# A nanobody against the ribonuclease VapC

The starting design was a nanobody that laid all three CDR loops against a largely helical surface of the bacterial ribonuclease VapC.

Target sequence: MKRFLVDTNIPSELTRERPDLRIADFLNRTPQGNILLSVMTIGEICKGIDTLPVSRKRTELQQWLDGDVRHWFAGRILPITEEVAERWGRLAADAKLSGRPLALVDGLIAATALEHDLVLVTRNTRDFANLGVDLLNPWEL

Starting nanobody: QLQLVESGGGLVQAGGSMRLSCAASRNIFFFYVGWHRQAPGKQRELVAKIGGTSTSYADSVKGRFTISRDNTKNTVYLQMNSLKVEDTAVYYCAASYSRGGDQYWGQGTQVTVSS

Predicted complex (target, then binder):
């Protein structure tokens, strides 16, 4: 059974009034135990919320993060361990020597997927090309 | 498809309590699930909604109704206490992946509160 590391776009889709049905279908067909997040995704959500002006929307997104996202993925939010960090270092060195840019957060997410043998679920598959990580874009299904 | 089946409705005296159940045909872990009600001659209104742990309630039921879920049974509950004649309605379970939408609906269960 394949396990998936989903990026910020997956939980963010659930904040929309009419989520894309392909995303809903992916979540509905995949056992919840096989869907994981990186701690970096939590950080990206926090950054997105904290950059919004004080508003009802900001408050609702904070409640969504604290009450729904953290609950849905409790025990399945993967840390940046020593092993993940070492793998990231090797990816970053290879990128540097090949003259290919690798953004820090993308590199850490890819390293997490590789270390745990996960399929990375993302809308931005080009950002992760040639890193050796298995990719799935459910928006292209 | 997701099928939702409500149960637990019936006749109850004012001041009494009742618990409604909404059983889902498949895993609802990522779903927002809500209870709506429609009294005769009135528009359907959202009564309560639950996500992961987040809950919301209509002002008319705050303090009297509690929504909860048991993910091991794929079931959502509405505990209704201190019932009033005004709570008489058909109660519908609805589910969606979105906080703001309702994609799947049950057939409803009648709640009648007598004075």
């Amino acid at each position: 059974m394949k396990r998936f590391l989903v990026d910020t776009n997956i939980p963010s889709e659930l904040t929309r009034e009419r989520p894309d049905l392909r995303i809903a279908d992916f979540l509905n067909r995949t056992p919840q135990g096989n869907i994981l997040l990186s701690v970096m995704t939590i950080g990206e959500i926090c950054k997105g919320i904290d950059t919004l002006p004080v508003s009802r929307k900001r408050t609702e997104l904070q409640q969504w993060l604290d009450g729904d996202v953290r609950h849905w993925f409790a025990g399945r939010i993967l840390p940046i361990t020593e092993e993940v960090a070492e793998r990231w270092g090797r990816l970053a060195a290879d990128a540097k020597l090949s003259g290919r840019p690798l953004a820090l957060v993308d590199g850490l997410i890819a390293a997490t997927a590789l270390e745990h043998d996960l399929v990375l679920v993302t809308r931005n598959t080009r950002d992760f090309a040639n890193l050796g990580v298995d990719l799935l874009n459910p928006w292209e299904l | 498809q997701l099928q939702l089946v409500e149960s637990g409705g019936g006749l109850v005296q004012a001041g009494g309590s009742m618990r409604l159940s909404c059983a889902a045909s498949r895993n609802i872990f990522f779903f927002y699930v809500g209870w709506h009600r429609q009294a005769p001659g009135k528009q359907r209104e959202l009564v309560a909604k639950i996500g992961g742990t987040s809950t919301s309630y209509a002002d008319s039921v705050k303090g009297r109704f509690t929504i909860s879920r048991d993910n091991t049974k794929n079931t959502v509950y509405l505990q209704m206490n201190s019932l009033k004649v005004e709570d008489t309605a058909v109660y519908y379970c609805a589910a969606s992946y979105s906080r703001g939408g309702d994609q799947y609906w049950g057939q409803g269960t009648q709640v009648t509160v007598s004075s």

Numbering runs sequentially along each chain, without an antibody scheme. In CDR1, the binder's F29 and F30 lay against target Q32 and W72. CDR2 hydrogen-bonded to target G67 and D68, while CDR3 reached the target loop around E17 and the helix bearing E60 and W64. All structures and binding outcomes here came from computation, and none was measured. Each variant was built on the best design so far, called the reference, and compared with it.

## The CDR2 turn and the CDR3 tip

The first variant was R26T's swap combined with two in CDR2: R26->T/G51->H/G52->Y. Binder R26 had rested on target N28, G51 had grazed target D68, and G52 had bonded to that aspartate through its backbone. The calculation strongly disfavored the variant. No reliable binding arrangement emerged. Two large rings may have crowded a turn built from glycines, although no swap was isolated.

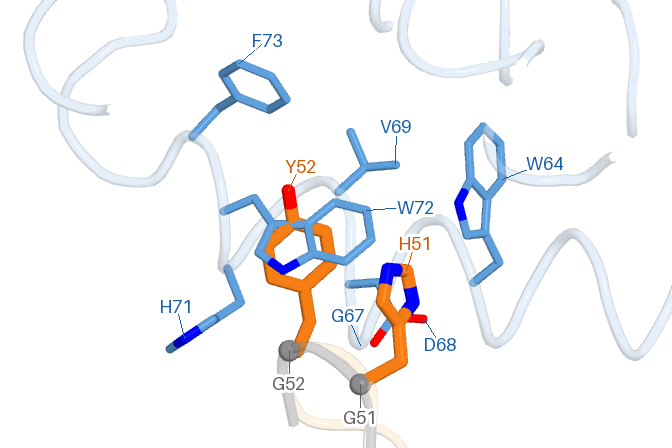
G52->Y and G51->H overlaid on the earlier pose near target D68, H71 and W72, with old side chains gray, new ones orange and target residues blue. Dashes in these pictures mark polar contacts in a single prediction; only those that persist from model to model count as bonds in the text.

S98->Q lengthened a CDR3 serine that had hydrogen-bonded to the backbone of target R16 and E17. Predicted binding was weaker. Glutamine kept the bond to target E17 and still touched P19, but lost the bond to R16, perhaps because its polar group sat too far out.

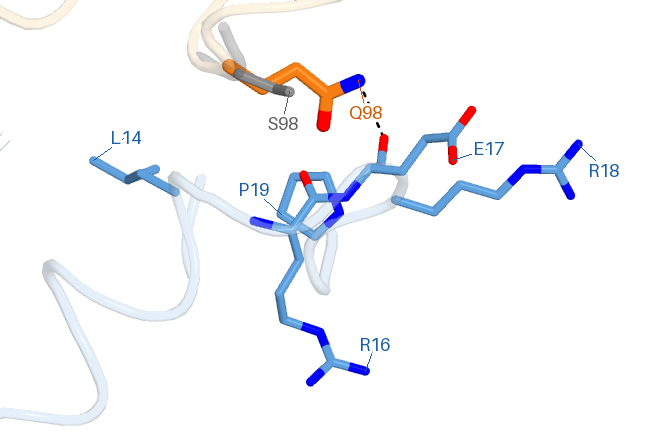
S98->Q beside target R16, E17 and P19.

In N27->L/F30->W/G52->H, the asparagine had bonded to target Q32, the phenylalanine had nestled among target L27, Q32, I35, W72 and F73, and the glycine had bonded to target D68. The modelled interface deteriorated sharply. The nanobody could not be placed with confidence, so overfilling the space at positions 30 or 52 was only a possible cause.

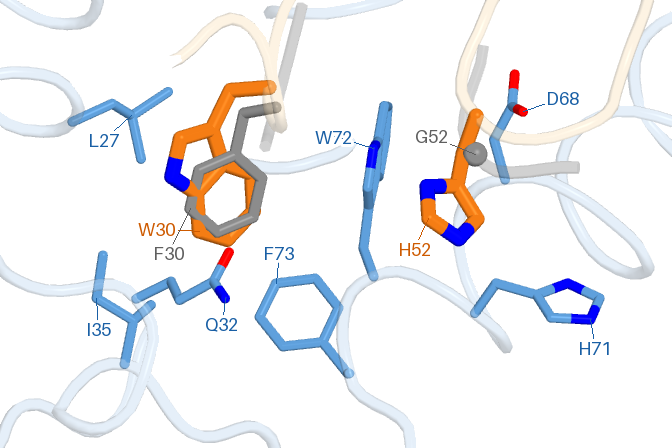
F30->W and G52->H with target I35, D68, W72 and F73.

R99->L/G100->R shifted an arginine one place along CDR3. Binder R99 had bonded to the backbone of target E60 and leaned on W64, while G100 had only brushed target E17. The modelled interaction got stronger, and this variant became the reference. Binder L99 made a backbone-to-backbone hydrogen bond with target L14, and R100 lay against target E17 and formed a salt bridge with E60. The charge was probably better placed, though the two swaps shared the credit.

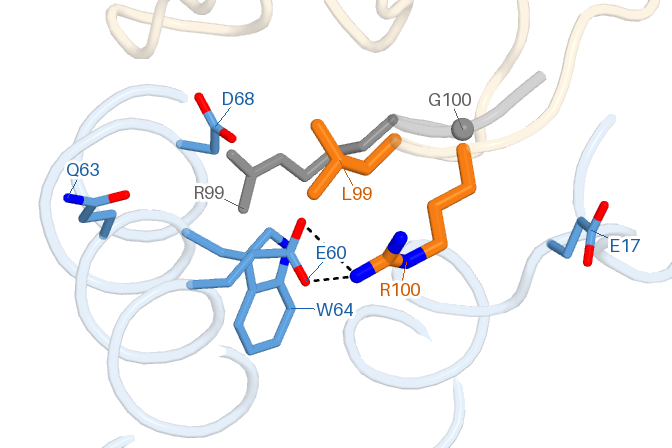
R99->L and G100->R near target E17, E60 and W64.

Q103->W replaced a glutamine in marginal contact with target P19 and L21. Predicted binding was essentially unchanged, and the reference was kept. Tryptophan found no lasting partner, and binder Y97 traded hydrogen bonds to target A24 and N28 for contact with P19. A large ring apparently added little without a surface to cover.

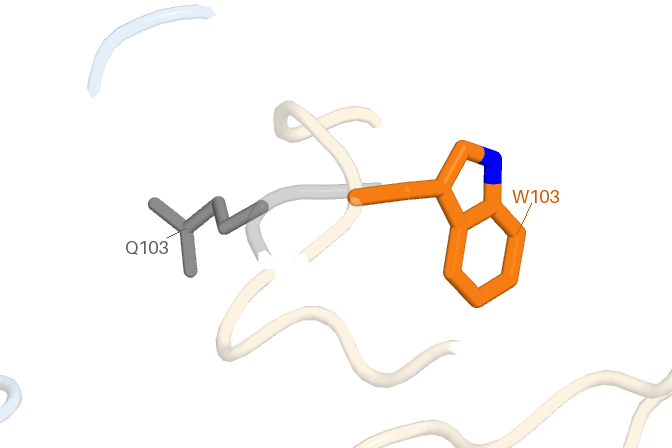
Q103->W with the old binder overlaid on the new pose and no target residue near enough to draw.

## Around target H71 and W72

T53->I changed a CDR2 threonine that had hydrogen-bonded to target G67 and D68 and touched H71. The swap was expected to reduce affinity greatly. The model gave no dependable pose to explain this. Isoleucine both removes a hydroxyl and adds bulk, and this variant could not separate the two effects.

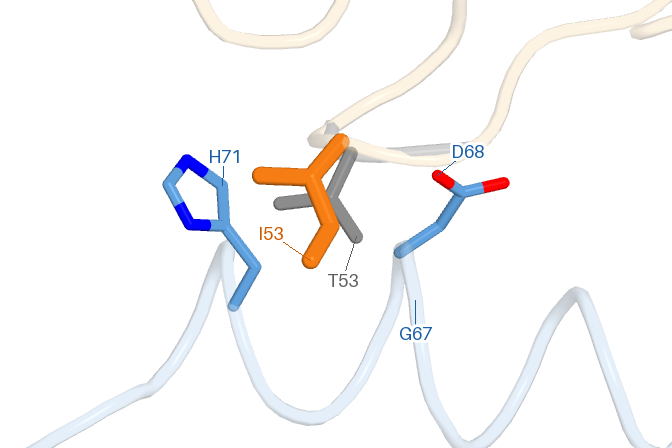
T53->I overlaid on the earlier pose beside target G67, D68 and H71.

F29->R/F30->N/R100->G replaced both phenylalanines that met target Q32 and W72, along with the arginine paired with target E60. Predicted binding was far weaker, with no convincing complex. Polar side chains probably suited the hydrophobic patch poorly, but the salt bridge had been removed too.

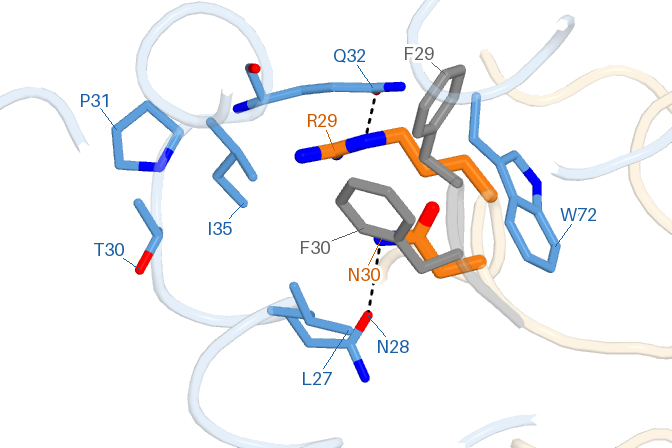
F30->N and F29->R near target Q32, I35 and W72.

T53->V returned to the threonine beside target G67, D68 and H71. The calculation favored it, and it was carried forward. Valine gave up the hydrogen bonds to target G67 but sat against G67 and H71 and kept the backbone bond to D68. Elsewhere, binder N27 gained bonds to target N28 and T30. Because valine is about the size of threonine, isoleucine's problem had probably been its extra carbon.

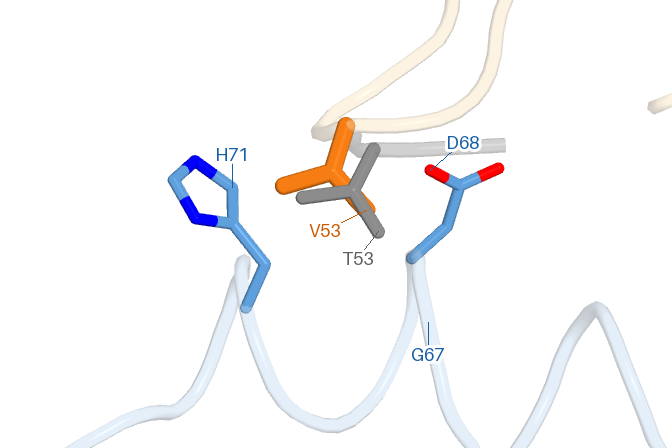
T53->V beside target G67, D68 and H71.

## The serines facing target R16 and D68

S98->N altered the serine that now bonded to the backbone of target R16 and touched P19. The modelled interaction got much weaker. Asparagine kept both contacts and added target L14, but the binder lost contacts elsewhere, including the bond from its Y97 to target E13. The local contacts did not explain so large a drop.

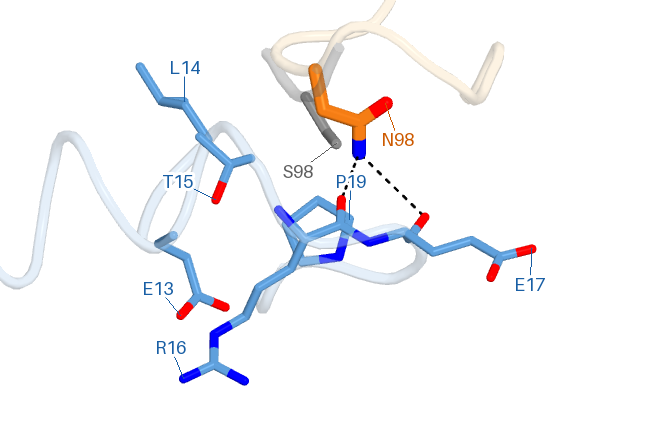
S98->N among target L14, R16 and P19.

S98->Y put a ring in place of the same serine, next to target R16 and P19. The calculation disfavored it. Tyrosine spread over target L14, P19, L21 and A24, bonding to the backbone of D20 and A24 instead of R16. Meanwhile, binder R26 and N27 lost contact with target N28, suggesting that gains in one loop came at another's expense.

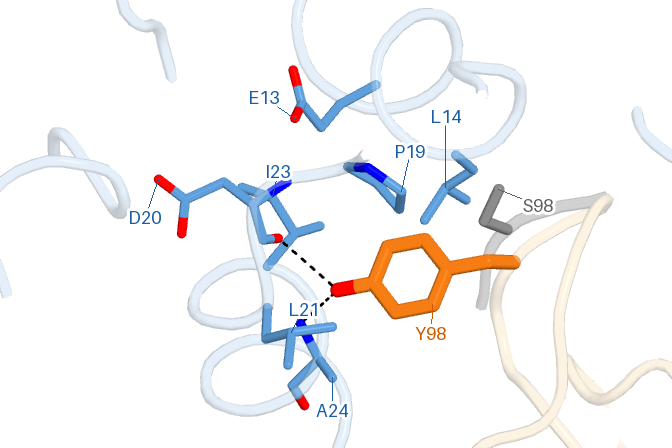
S98->Y with target P19, D20, L21 and A24.

G52->A/S98->N changed the glycine bonded to target D68 and the serine bonded to target R16. The modelled interface deteriorated greatly. Both bonds survived and alanine added contact with target D68, H71 and W72, yet binder N27 lost contacts with target N28 and T30. S98->N alone had fared similarly on this reference, making it the likelier cause.

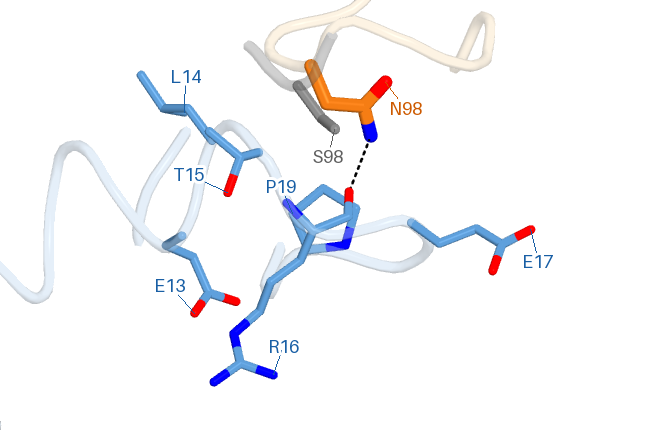
S98->N near target R16, E17 and P19.

S54->T added a methyl group to a serine that held target D68 through both backbone and side chain. Predicted binding was weaker. Threonine preserved those bonds, but binder N27 lost its hold on target N28 and T30. The branch may have nudged the whole nanobody.

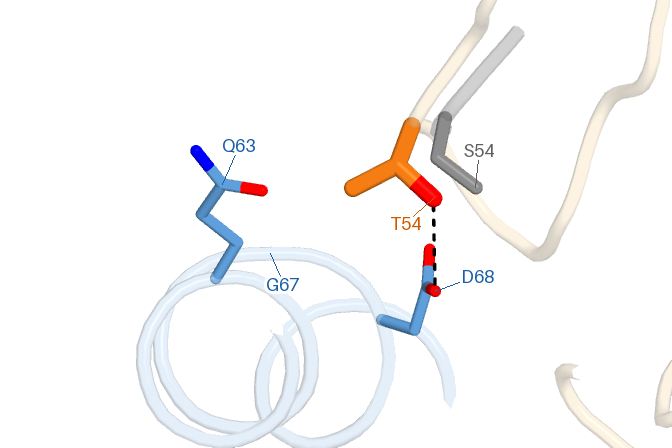
S54->T beside target Q63, G67 and D68.

## Along the helix bearing target A24 and N28

Y97->V/Q103->K/Y104->F changed the flanks of CDR3. Binder Y97 had lain across target residues from E13 to L27, bonding to E13 and D20. Binder Q103 had touched target P19, and Y104 had touched target L21 and A24. The swaps were expected to reduce affinity. Valine reached only target L14, P19 and A24, lysine had no stable partner, and phenylalanine merely skimmed L21. The smaller contact area was a plausible cause.

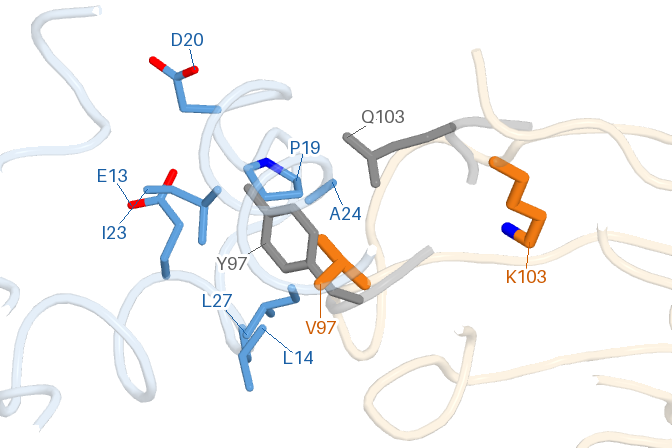
Y97->V and Q103->K with target E13, P19, A24 and L27.

N27->E replaced the asparagine that hydrogen-bonded to target N28, T30 and Q32. The modelled interaction got weaker. Glutamate made only glancing contact with target N28 and Q32. Its longer side chain cannot donate hydrogen bonds as an amide does, which likely undid the network.

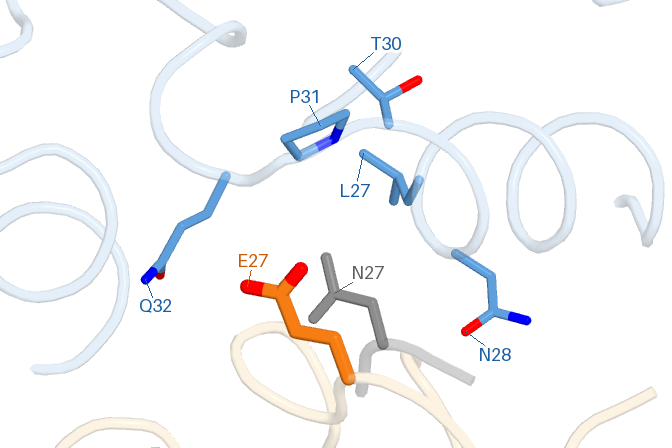
N27->E near target N28, T30 and Q32.

In F31->A/G52->A/S56->Y, the phenylalanine had contacted target A24, L27 and N28, the glycine had bonded to target D68, and the serine had lacked a regular partner. The modelled interface improved, giving a new reference. Binder A52 kept its bond and fitted against target D68 and W72, while A31 and Y56 made no persistent contact. Binder R26 and Y97 gained contact with target R29 and N28, respectively. Removing the ring may have let the loops resettle, but no single swap could be credited.

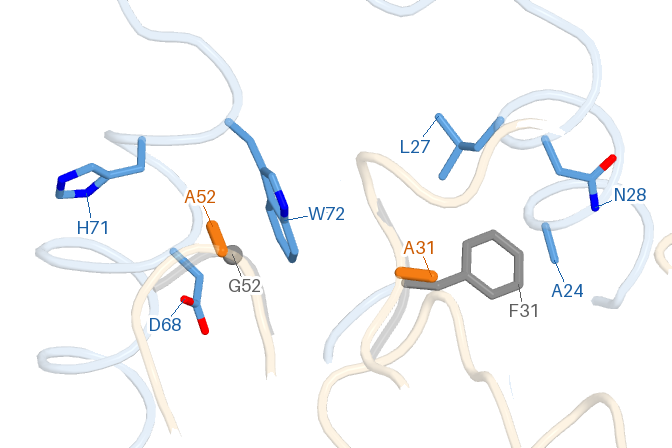
G52->A and F31->A with target A24, N28, D68 and W72.

## The hydrophobic patch and the target's R16 loop

F30->N/S98->T replaced the ring lodged among target L27, I35, W72 and F73 and the serine now bonded to the backbone of target L14 and R16. The calculation heavily disfavored the pair and yielded no trustworthy pose. Loss of hydrophobic burial was a reasonable guess, although threonine may have contributed.

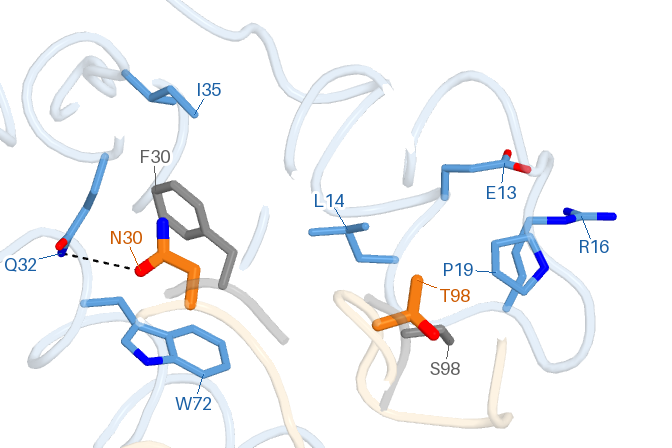
F30->N and S98->T with target L14, R16, I35 and W72.

S98->N was then tried on this reference, where the serine bonded to target L14 and R16 and touched P19. Predicted binding stayed about level, and serine was retained. Asparagine bonded to the backbone of target E13 and R16 and still touched L14 and P19. Its earlier penalty thus seemed to depend on the surrounding design.

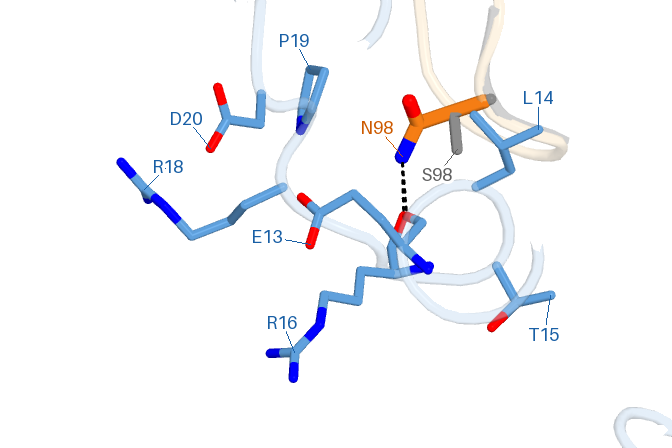
S98->N beside target E13, L14, R16 and P19.

F30->R/R100->S changed the ring in the target's hydrophobic patch and the arginine paired with target E60. Predicted binding was much weaker, and the nanobody's placement was uncertain. Putting a charge among nonpolar residues and removing a salt bridge could each have been costly.

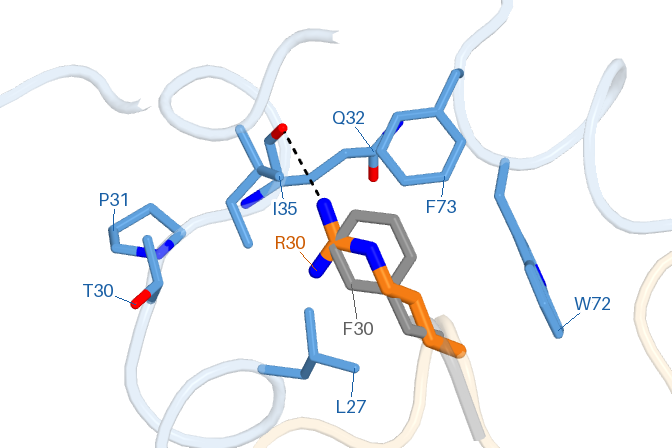
F30->R among target L27, I35, W72 and F73.

## The interface as a whole

The best design carried F31->A/G52->A/T53->V/S56->Y/R99->L/G100->R. Its interface was modelled with confidence, and its predicted binding was far stronger than that of the starting design.

Final nanobody: QLQLVESGGGLVQAGGSMRLSCAASRNIFFAYVGWHRQAPGKQRELVAKIGAVSTYYADSVKGRFTISRDNTKNTVYLQMNSLKVEDTAVYYCAASYSLRGDQYWGQGTQVTVSS

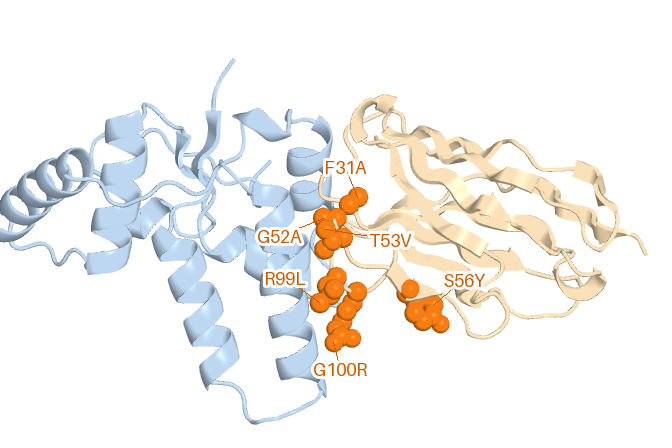
The final complex, with the target pale blue, the binder pale orange and side chains that differ from the start as orange spheres.

In CDR1, the predictions favored keeping F29 against target W72, F30 in the patch of target L27, I35, W72 and F73, and a short amide at binder position 27. Every variant that replaced F30 was strongly disfavored, though each carried other swaps too. In CDR2 they favored compact side chains around target D68: alanine at 52, valine at 53 and serine at 54.

In CDR3, the favored designs kept a broad aromatic residue at 97 and a serine at 98 to bond with the target backbone, and they paired leucine at 99 with an arginine at 100 that reached target E60. The predictions argued against extra bulk in the CDR2 turn, polar residues at binder position 30, glutamate at 27 and long side chains at 98. Added local contacts were often disfavored when they came with a looser hold by CDR1.